Q: How does a binder fit a site where charged arginines lie among nonpolar side chains and exposed backbone? The target is an NlpC/P60 domain-containing protein from an unclassified Sphingomonas, and the starting design is a 72-residue minibinder.

Target: MSPVERARSVVGVRFRRQGRGAEGFDCVGLVGWAHGVDVPADYPGRSGDVARVAAVLAAAGFREVDRAAAGDVLLMLSGPGQLHLALSNGGGAIHADAVARRVVERRDVPWPVIGIWRR

Starting binder: DEDEERREDIREHIEDYVDYSFGDDEDVSKKEKKAIVDAMFEHVEKAAKKDDAFDEEQINEILEEFIKEIKQ

In silico complex, binder last:
């Protein structure tokens, strides 16, 4: 299955802080699920540390690219000091929404993208 | 309790938002930040109860407007 197909298979799954399993996901856990890679369990999604996020993605085999394609990881600035990871679906994003408490798919990218990563 | 977990997640989200919005601004004390968080939380919780589809984009829109009012 493609990363997009894997992410879509868990749309509606409940969000759990630092969740990695079938019971729930966080934004980093969703990216790891979609690409079949392990990510650190203790990585906080709201750290604001772009360098740390970049290091985690690089260690997992991603490289930074200039333009998003379906399956790429979008690093977005969702608010002051708030970094969020999503999976590109070509024109929008699939992400774990902490307030809605579930994985959702959107037709748009709701926040400014500050990095795009491909594996 | 899932309702309590959601309330705690919302409160943490607001706390982080306020901390980053003011940063190390010495004109806004720790006590003032807490009062802002409490006011935001009450407003957000009412909005979230009215809307099953309430999400991070919607909460951030409310918080942004709150910050603008405070900084006027």
């Amino acid at each position: 299955m493609s990363p997009v197909e894997r992410a879509r298979s868990v749309v509606g799954v409940r969000f759990r802080r630092q969740g990695r399993g079938a019971e729930g996901f966080d934004c980093v856990g969703l990216v790891g699920w979609a690409h079949g890679v392990d990510v650190p369990a203790d990585y906080p999604g709201r750290s604001g540390d772009v360098a740390r996020v970049a290091a985690v993605l690089a260690a997992a085999g991603f490289r930074e690219v200039d333009r998003a394609a379906a399956g790429d990881v979008l690093l977005m600035l969702s608010g002051p000091g708030q970094l969020h990871l999503a999976l590109s679906n070509g024109g929008g994003a699939i992400h774990a929404d902490a307030v809605a408490r579930r994985v959702v798919e959107r037709r748009d990218v709701p926040w400014p993208v500050i990095g795009i990563w491909r594996r | 309790d899932e309702d309590e977990e959601r309330r705690e997640d919302i409160r943490e989200h607001i706390e982080d938002y306020v901390d980053y919005s003011f940063g190390d601004d010495e004109d806004v004390s720790k006590k003032e930040k807490k009062a802002i968080v409490d006011a935001m939380f009450e407003h957000v919780e009412k909005a979230a109860k009215k809307d099953d589809a309430f999400d991070e984009e919607q909460i951030n829109e409310i918080l942004e407007e709150f910050i603008k009012e405070i900084k006027q």

A: It has to balance charge pairing, hydrogen bonding and burial of nonpolar surface against the cost of stripping water from polar groups. All structures and outcomes here are computed, not measured. Each mutant is made from, and compared with, the best design so far, the incumbent.

Q: Binder Ala53 grazes target Arg102, while binder Glu56 lies against target Val99 and Trp111 and hydrogen-bonds to the Ala98 backbone. Could A53D+E56S weaken the interaction?

A: Yes, it is predicted to, so the starting design stays. No reliable pose emerges to explain why, and neither substitution can be blamed alone.

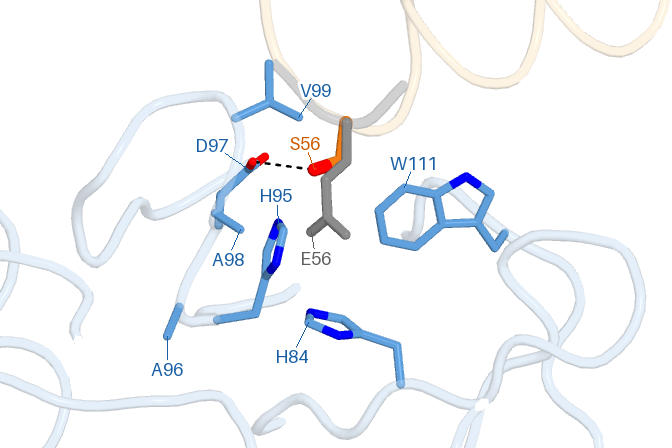
E56S near target Asp97, Ala98, Val99 and Trp111, with the old side chain gray, the new one orange and target residues blue. The close-ups each come from a single predicted structure, whose polar contacts are dashed; a bond that most other predictions lack is treated as absent in the text.

Q: Binder Tyr17 rests on target Pro80. What is the outcome of changing it along with Glu56, in Y17H+E56S?

A: Impaired binding is predicted, again without a trustworthy pose. The shared E56S is a suspect, though it is not isolated.

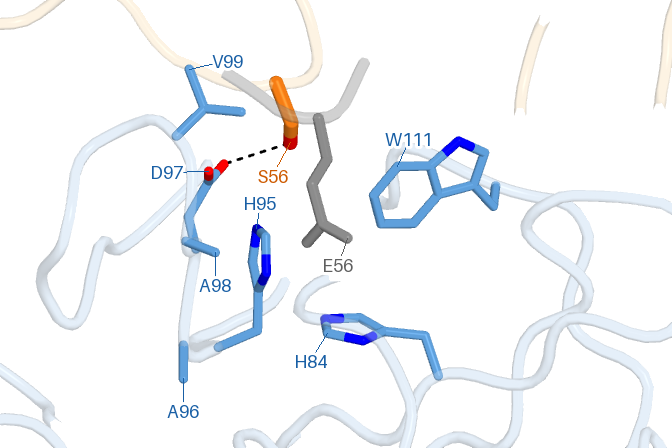
E56S beside target His84, Asp97, Val99 and Trp111.

Q: Binder Phe54, in a loop, touches target Val99. How does F54H affect the bound state?

A: Its predicted stability is about the same, and the incumbent stays. The pose is too uncertain to say what histidine touches.

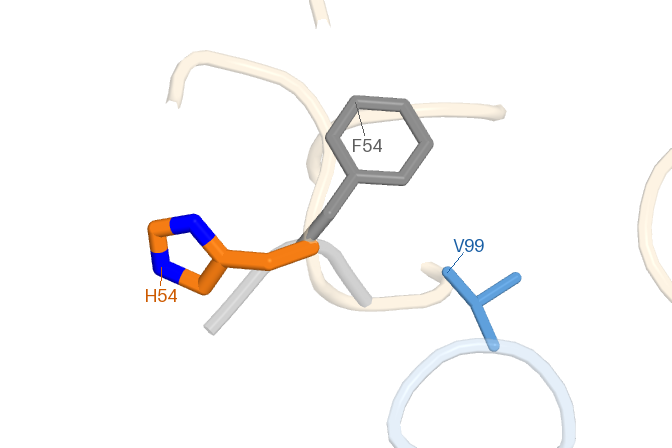
F54H beside target Val99.

Q: Binder Glu57, in helix 3, forms a salt bridge with target Arg106. Could E57V weaken the interaction?

A: Unlikely; predicted binding is far stronger, and this becomes the incumbent. Valine settles against target Pro110 and Trp111. Covering those rings probably repays more than a salt bridge competing with water.

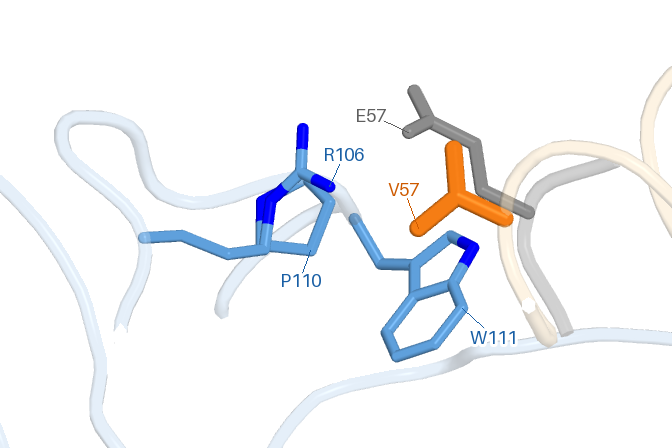
E57V with target Arg106, Pro110 and Trp111.

Q: In binder helix 1, His13 has no consistent partner and Asp16 only brushes target Gln82. How does H13M+D16I fare?

A: Predicted binding improves, and both are carried forward. Met13 meets target Val99 and uses its backbone to hydrogen-bond to target Gln82, while Ile16 covers target Gly81. Added nonpolar contact may explain the gain, but the credit cannot be divided.

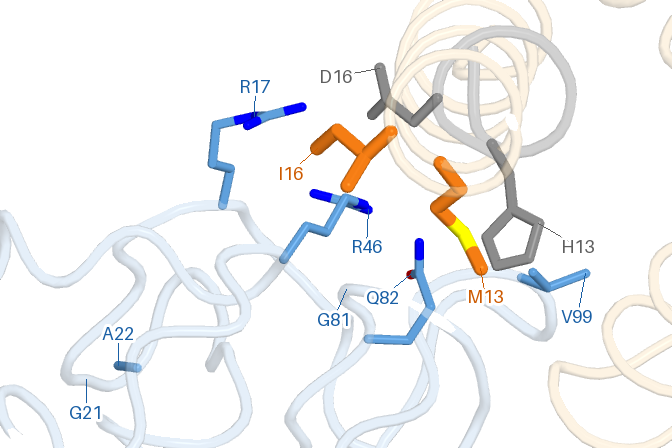
H13M+D16I with target Arg46, Gly81, Gln82 and Val99.

Q: Binder Phe54 still leans on target Val99. What does F54K do to the bound state?

A: It is essentially unaltered in the prediction, so Phe54 stays. Lys54 makes a backbone-to-backbone hydrogen bond with target Ala100. Together with the histidine result, this suggests the phenyl ring is dispensable.

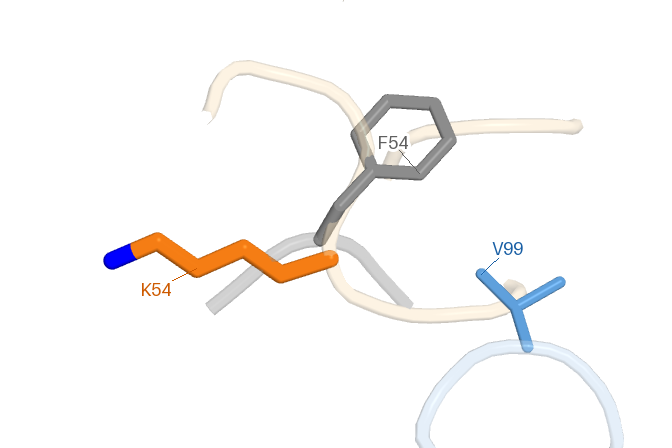
F54K beside target Val99.

Q: Binder Asp9, in helix 1, pairs with target Arg17 and Arg101. Could D9N weaken the interaction?

A: Yes, weaker binding is expected, and Asp9 is kept. Asparagine hydrogen-bonds to target Arg17 and touches Ala98, but a neutral amide probably cannot replace a negative charge between arginines.

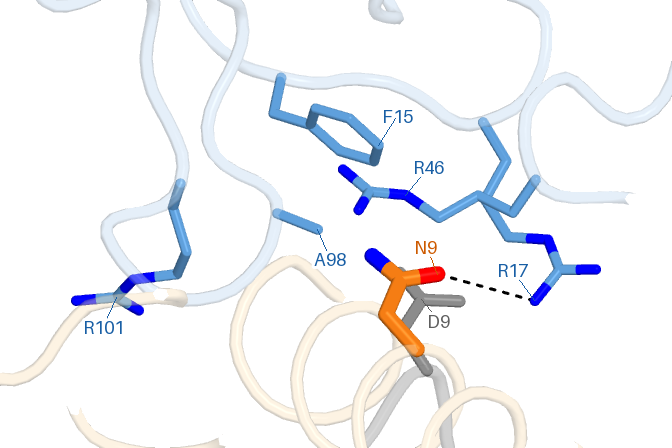
D9N with target Arg17, Ala98 and Arg101.

Q: Binder Arg6, in helix 1, hydrogen-bonds to the target's Val99 backbone and lies along its Arg101; binder Val57 covers target Pro110 and Trp111. How would you characterise R6Y+V57W?

A: Predicted binding is greatly impaired, and neither is kept. Both new residues retain the old contacts, but binder Glu5 and Asp9 lose salt bridges to target Arg101, while binder Asp3 gains one. The bulkier rings may shift the interface, though either could be responsible.

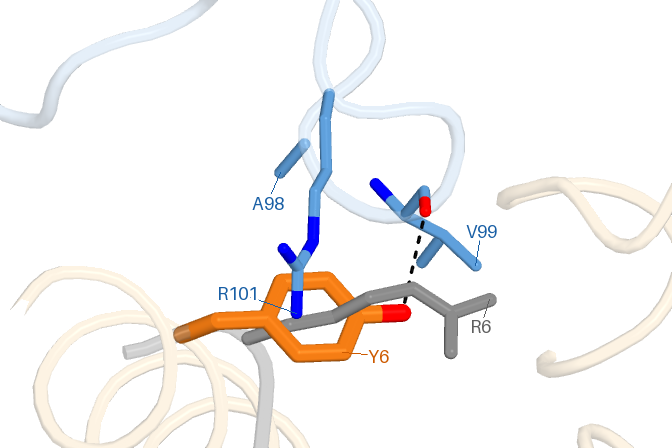
R6Y with target Ala98, Val99 and Arg101.

Q: How does V57D, at that same contact with target Pro110 and Trp111, affect the bound state?

A: The modelled complex is destabilised, so valine stays. Aspartate restores a salt bridge to target Arg106 but abandons the rings, supporting the idea that nonpolar contact matters more here.

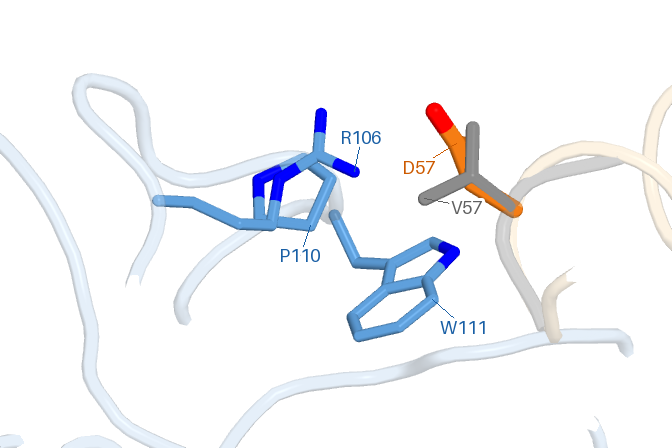
V57D with target Arg106, Pro110 and Trp111.

Q: The binder's loop residue Asp55 sits near the like charge of target Asp97. Could D55V weaken the interaction?

A: Yes, that is the prediction, and Asp55 remains. Valine removes the repulsion but only skims target Asp97, Val99, Ala100 and Arg106. It may bury too little to replace an acid that, in the starting design, pairs with that arginine.

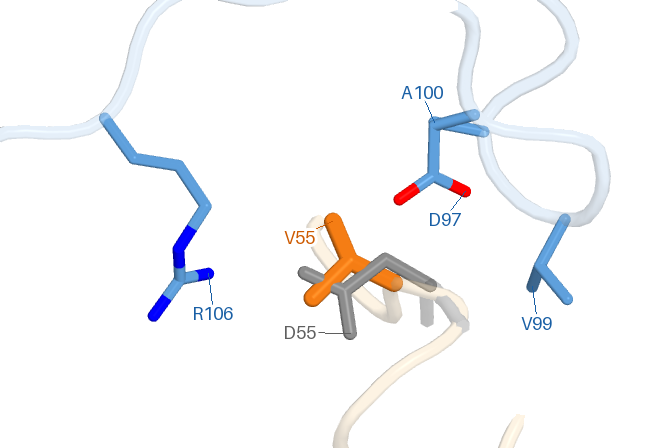
D55V with target Asp97, Val99, Ala100 and Arg106.

Q: Binder Glu12, in helix 1, pairs with target Arg17, and binder Asn60, in helix 3, touches target Ser78. What is the outcome of E12N+N60F?

A: Improved binding is predicted, making this the incumbent. Asn12 has no lasting target contact, while Phe60 spreads across target Ser78, Gln82 and Trp111. The ring's broader contact plausibly helps, but neither substitution is seen alone.

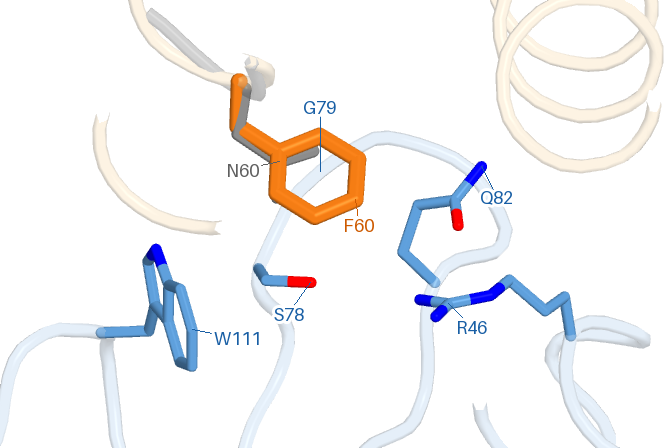
N60F with target Ser78, Gln82 and Trp111.

Q: Binder Glu56 now has a salt bridge to target Arg46 as well as its bond to the target's Ala98 backbone. What is the impact of E56Y on the bound state?

A: It is predicted to be destabilised, so Glu56 stays. Tyrosine contacts target His84, Asp97, Val99 and Trp111 but forfeits those polar links, and binder Phe60 parts from Trp111. This spot seems to suit a carboxylate despite the nearby target Asp97.

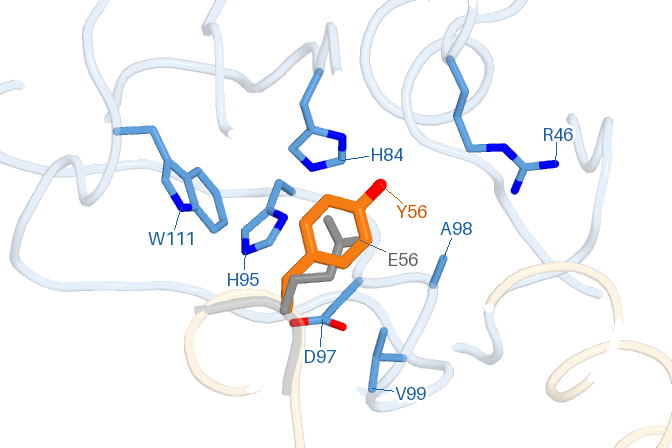
E56Y with target Arg46, His84, Asp97, Ala98 and Trp111.

Q: Binder Ile59, in helix 3, sits against target Val99. Could I59M weaken the interaction?

A: Unlikely; it is expected to strengthen it, and Met59 joins the incumbent. Methionine touches the same valine, so the contacts do not explain the gain. Its flexible, unbranched chain may simply fit better.

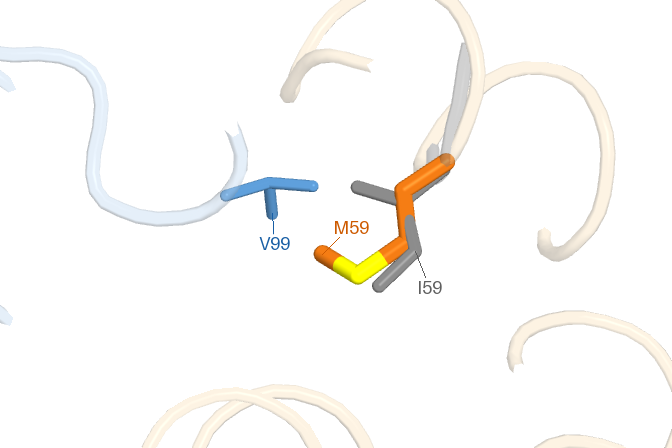
I59M beside target Val99.

Q: Binder Arg6 still lies against target Val99 and Arg101, bonding to the valine's backbone. How would you characterise R6L?

A: Computed binding is impaired, and Arg6 stays. Leucine reaches only target Arg101, and binder Ile10 also loses touch with target Val99. Arginine's length and hydrogen bond probably help seat this part of the helix.

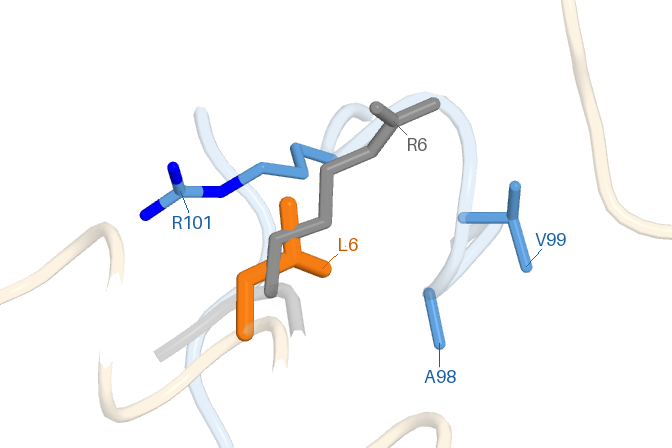
R6L with target Ala98, Val99 and Arg101.

Q: Binder Tyr17 lies over target Gly79 and Pro80. What happens to the bound state when it changes together with Arg6, in R6L+Y17H?

A: It is destabilised in the prediction, and the incumbent holds. Leu6 again misses target Val99, and His17 keeps only target Pro80. Since R6L is unfavorable alone, histidine's own effect is unclear.

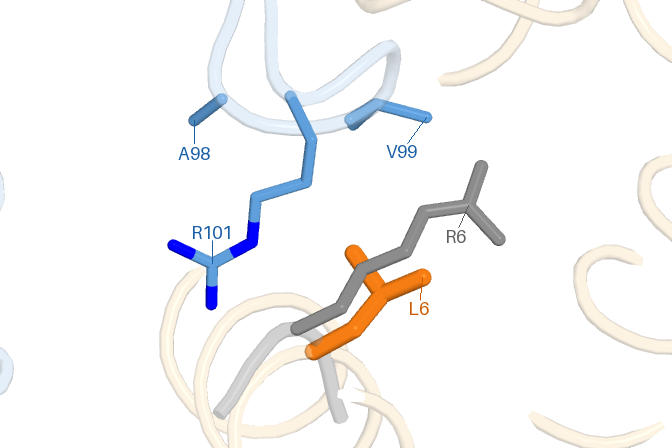
R6L near target Ala98, Val99 and Arg101.

Q: Binder Ser21, in helix 1, makes glancing contact with target Pro80. Could S21F weaken the interaction?

A: Yes, modelled binding weakens, so serine stays. Phenylalanine rests on the proline, but binder Ile16, Tyr17 and Phe60 lose contact with target Gly81, Gly79 and Trp111, respectively. Although other contacts form, the ring may nudge the binder out of a better fit.

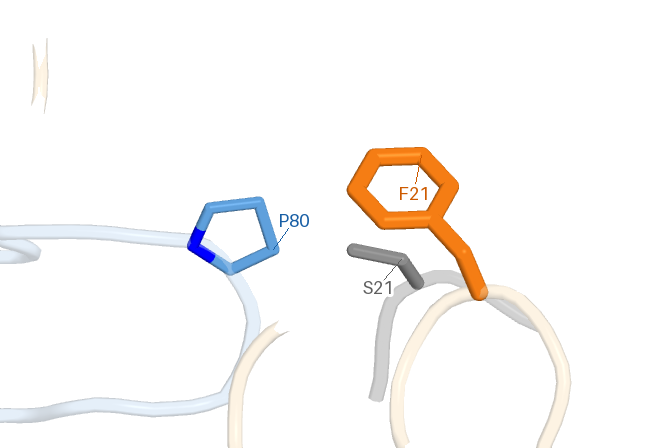
S21F beside target Pro80.

Q: Which design is best overall?

A: The one carrying E12N+H13M+D16I+E57V+I59M+N60F. It is predicted to bind far better than the start, with a confidently modelled interface.

Its sequence: DEDEERREDIRNMIEIYVDYSFGDDEDVSKKEKKAIVDAMFEHVEKAAKKDDAFDEVQMFEILEEFIKEIKQ

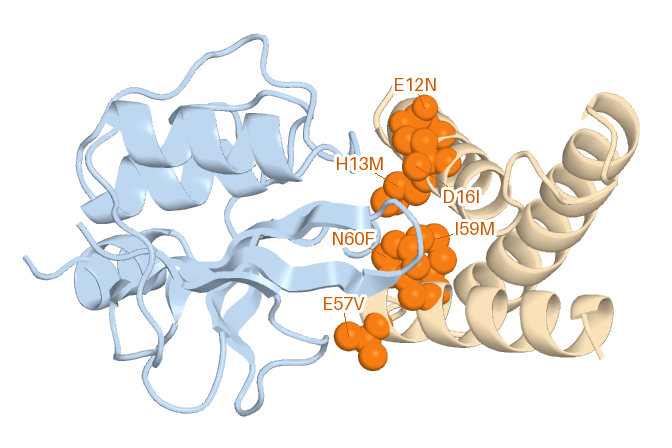
The whole final complex, with the target pale blue, the binder pale orange and side chains that differ from the start as orange spheres.

Q: What does this target want from a binder?

A: The predictions favor nonpolar contact added around retained polar anchors. On binder helix 3, that means a compact Val57 against target Pro110 and Trp111, and a flexible Met59 against target Val99. Aromatic Phe60 is favored jointly with Asn12, as are the nonpolar Met13 and Ile16 together on helix 1. Binder Tyr17 and Tyr20 cover the target's Pro80 region, though their individual worth is unresolved.

The favored anchors are an acid at binder position 9 for target Arg17 and Arg101, an acid at 56 for target Arg46 and the Ala98 backbone, and arginine at 6 for the target's Val99 backbone. Binder position 54 appears tolerant. The predictions argue against making those anchors or binder Asp55 neutral, putting an acid at 57, or adding large rings at 21 or at 6 and 57 together.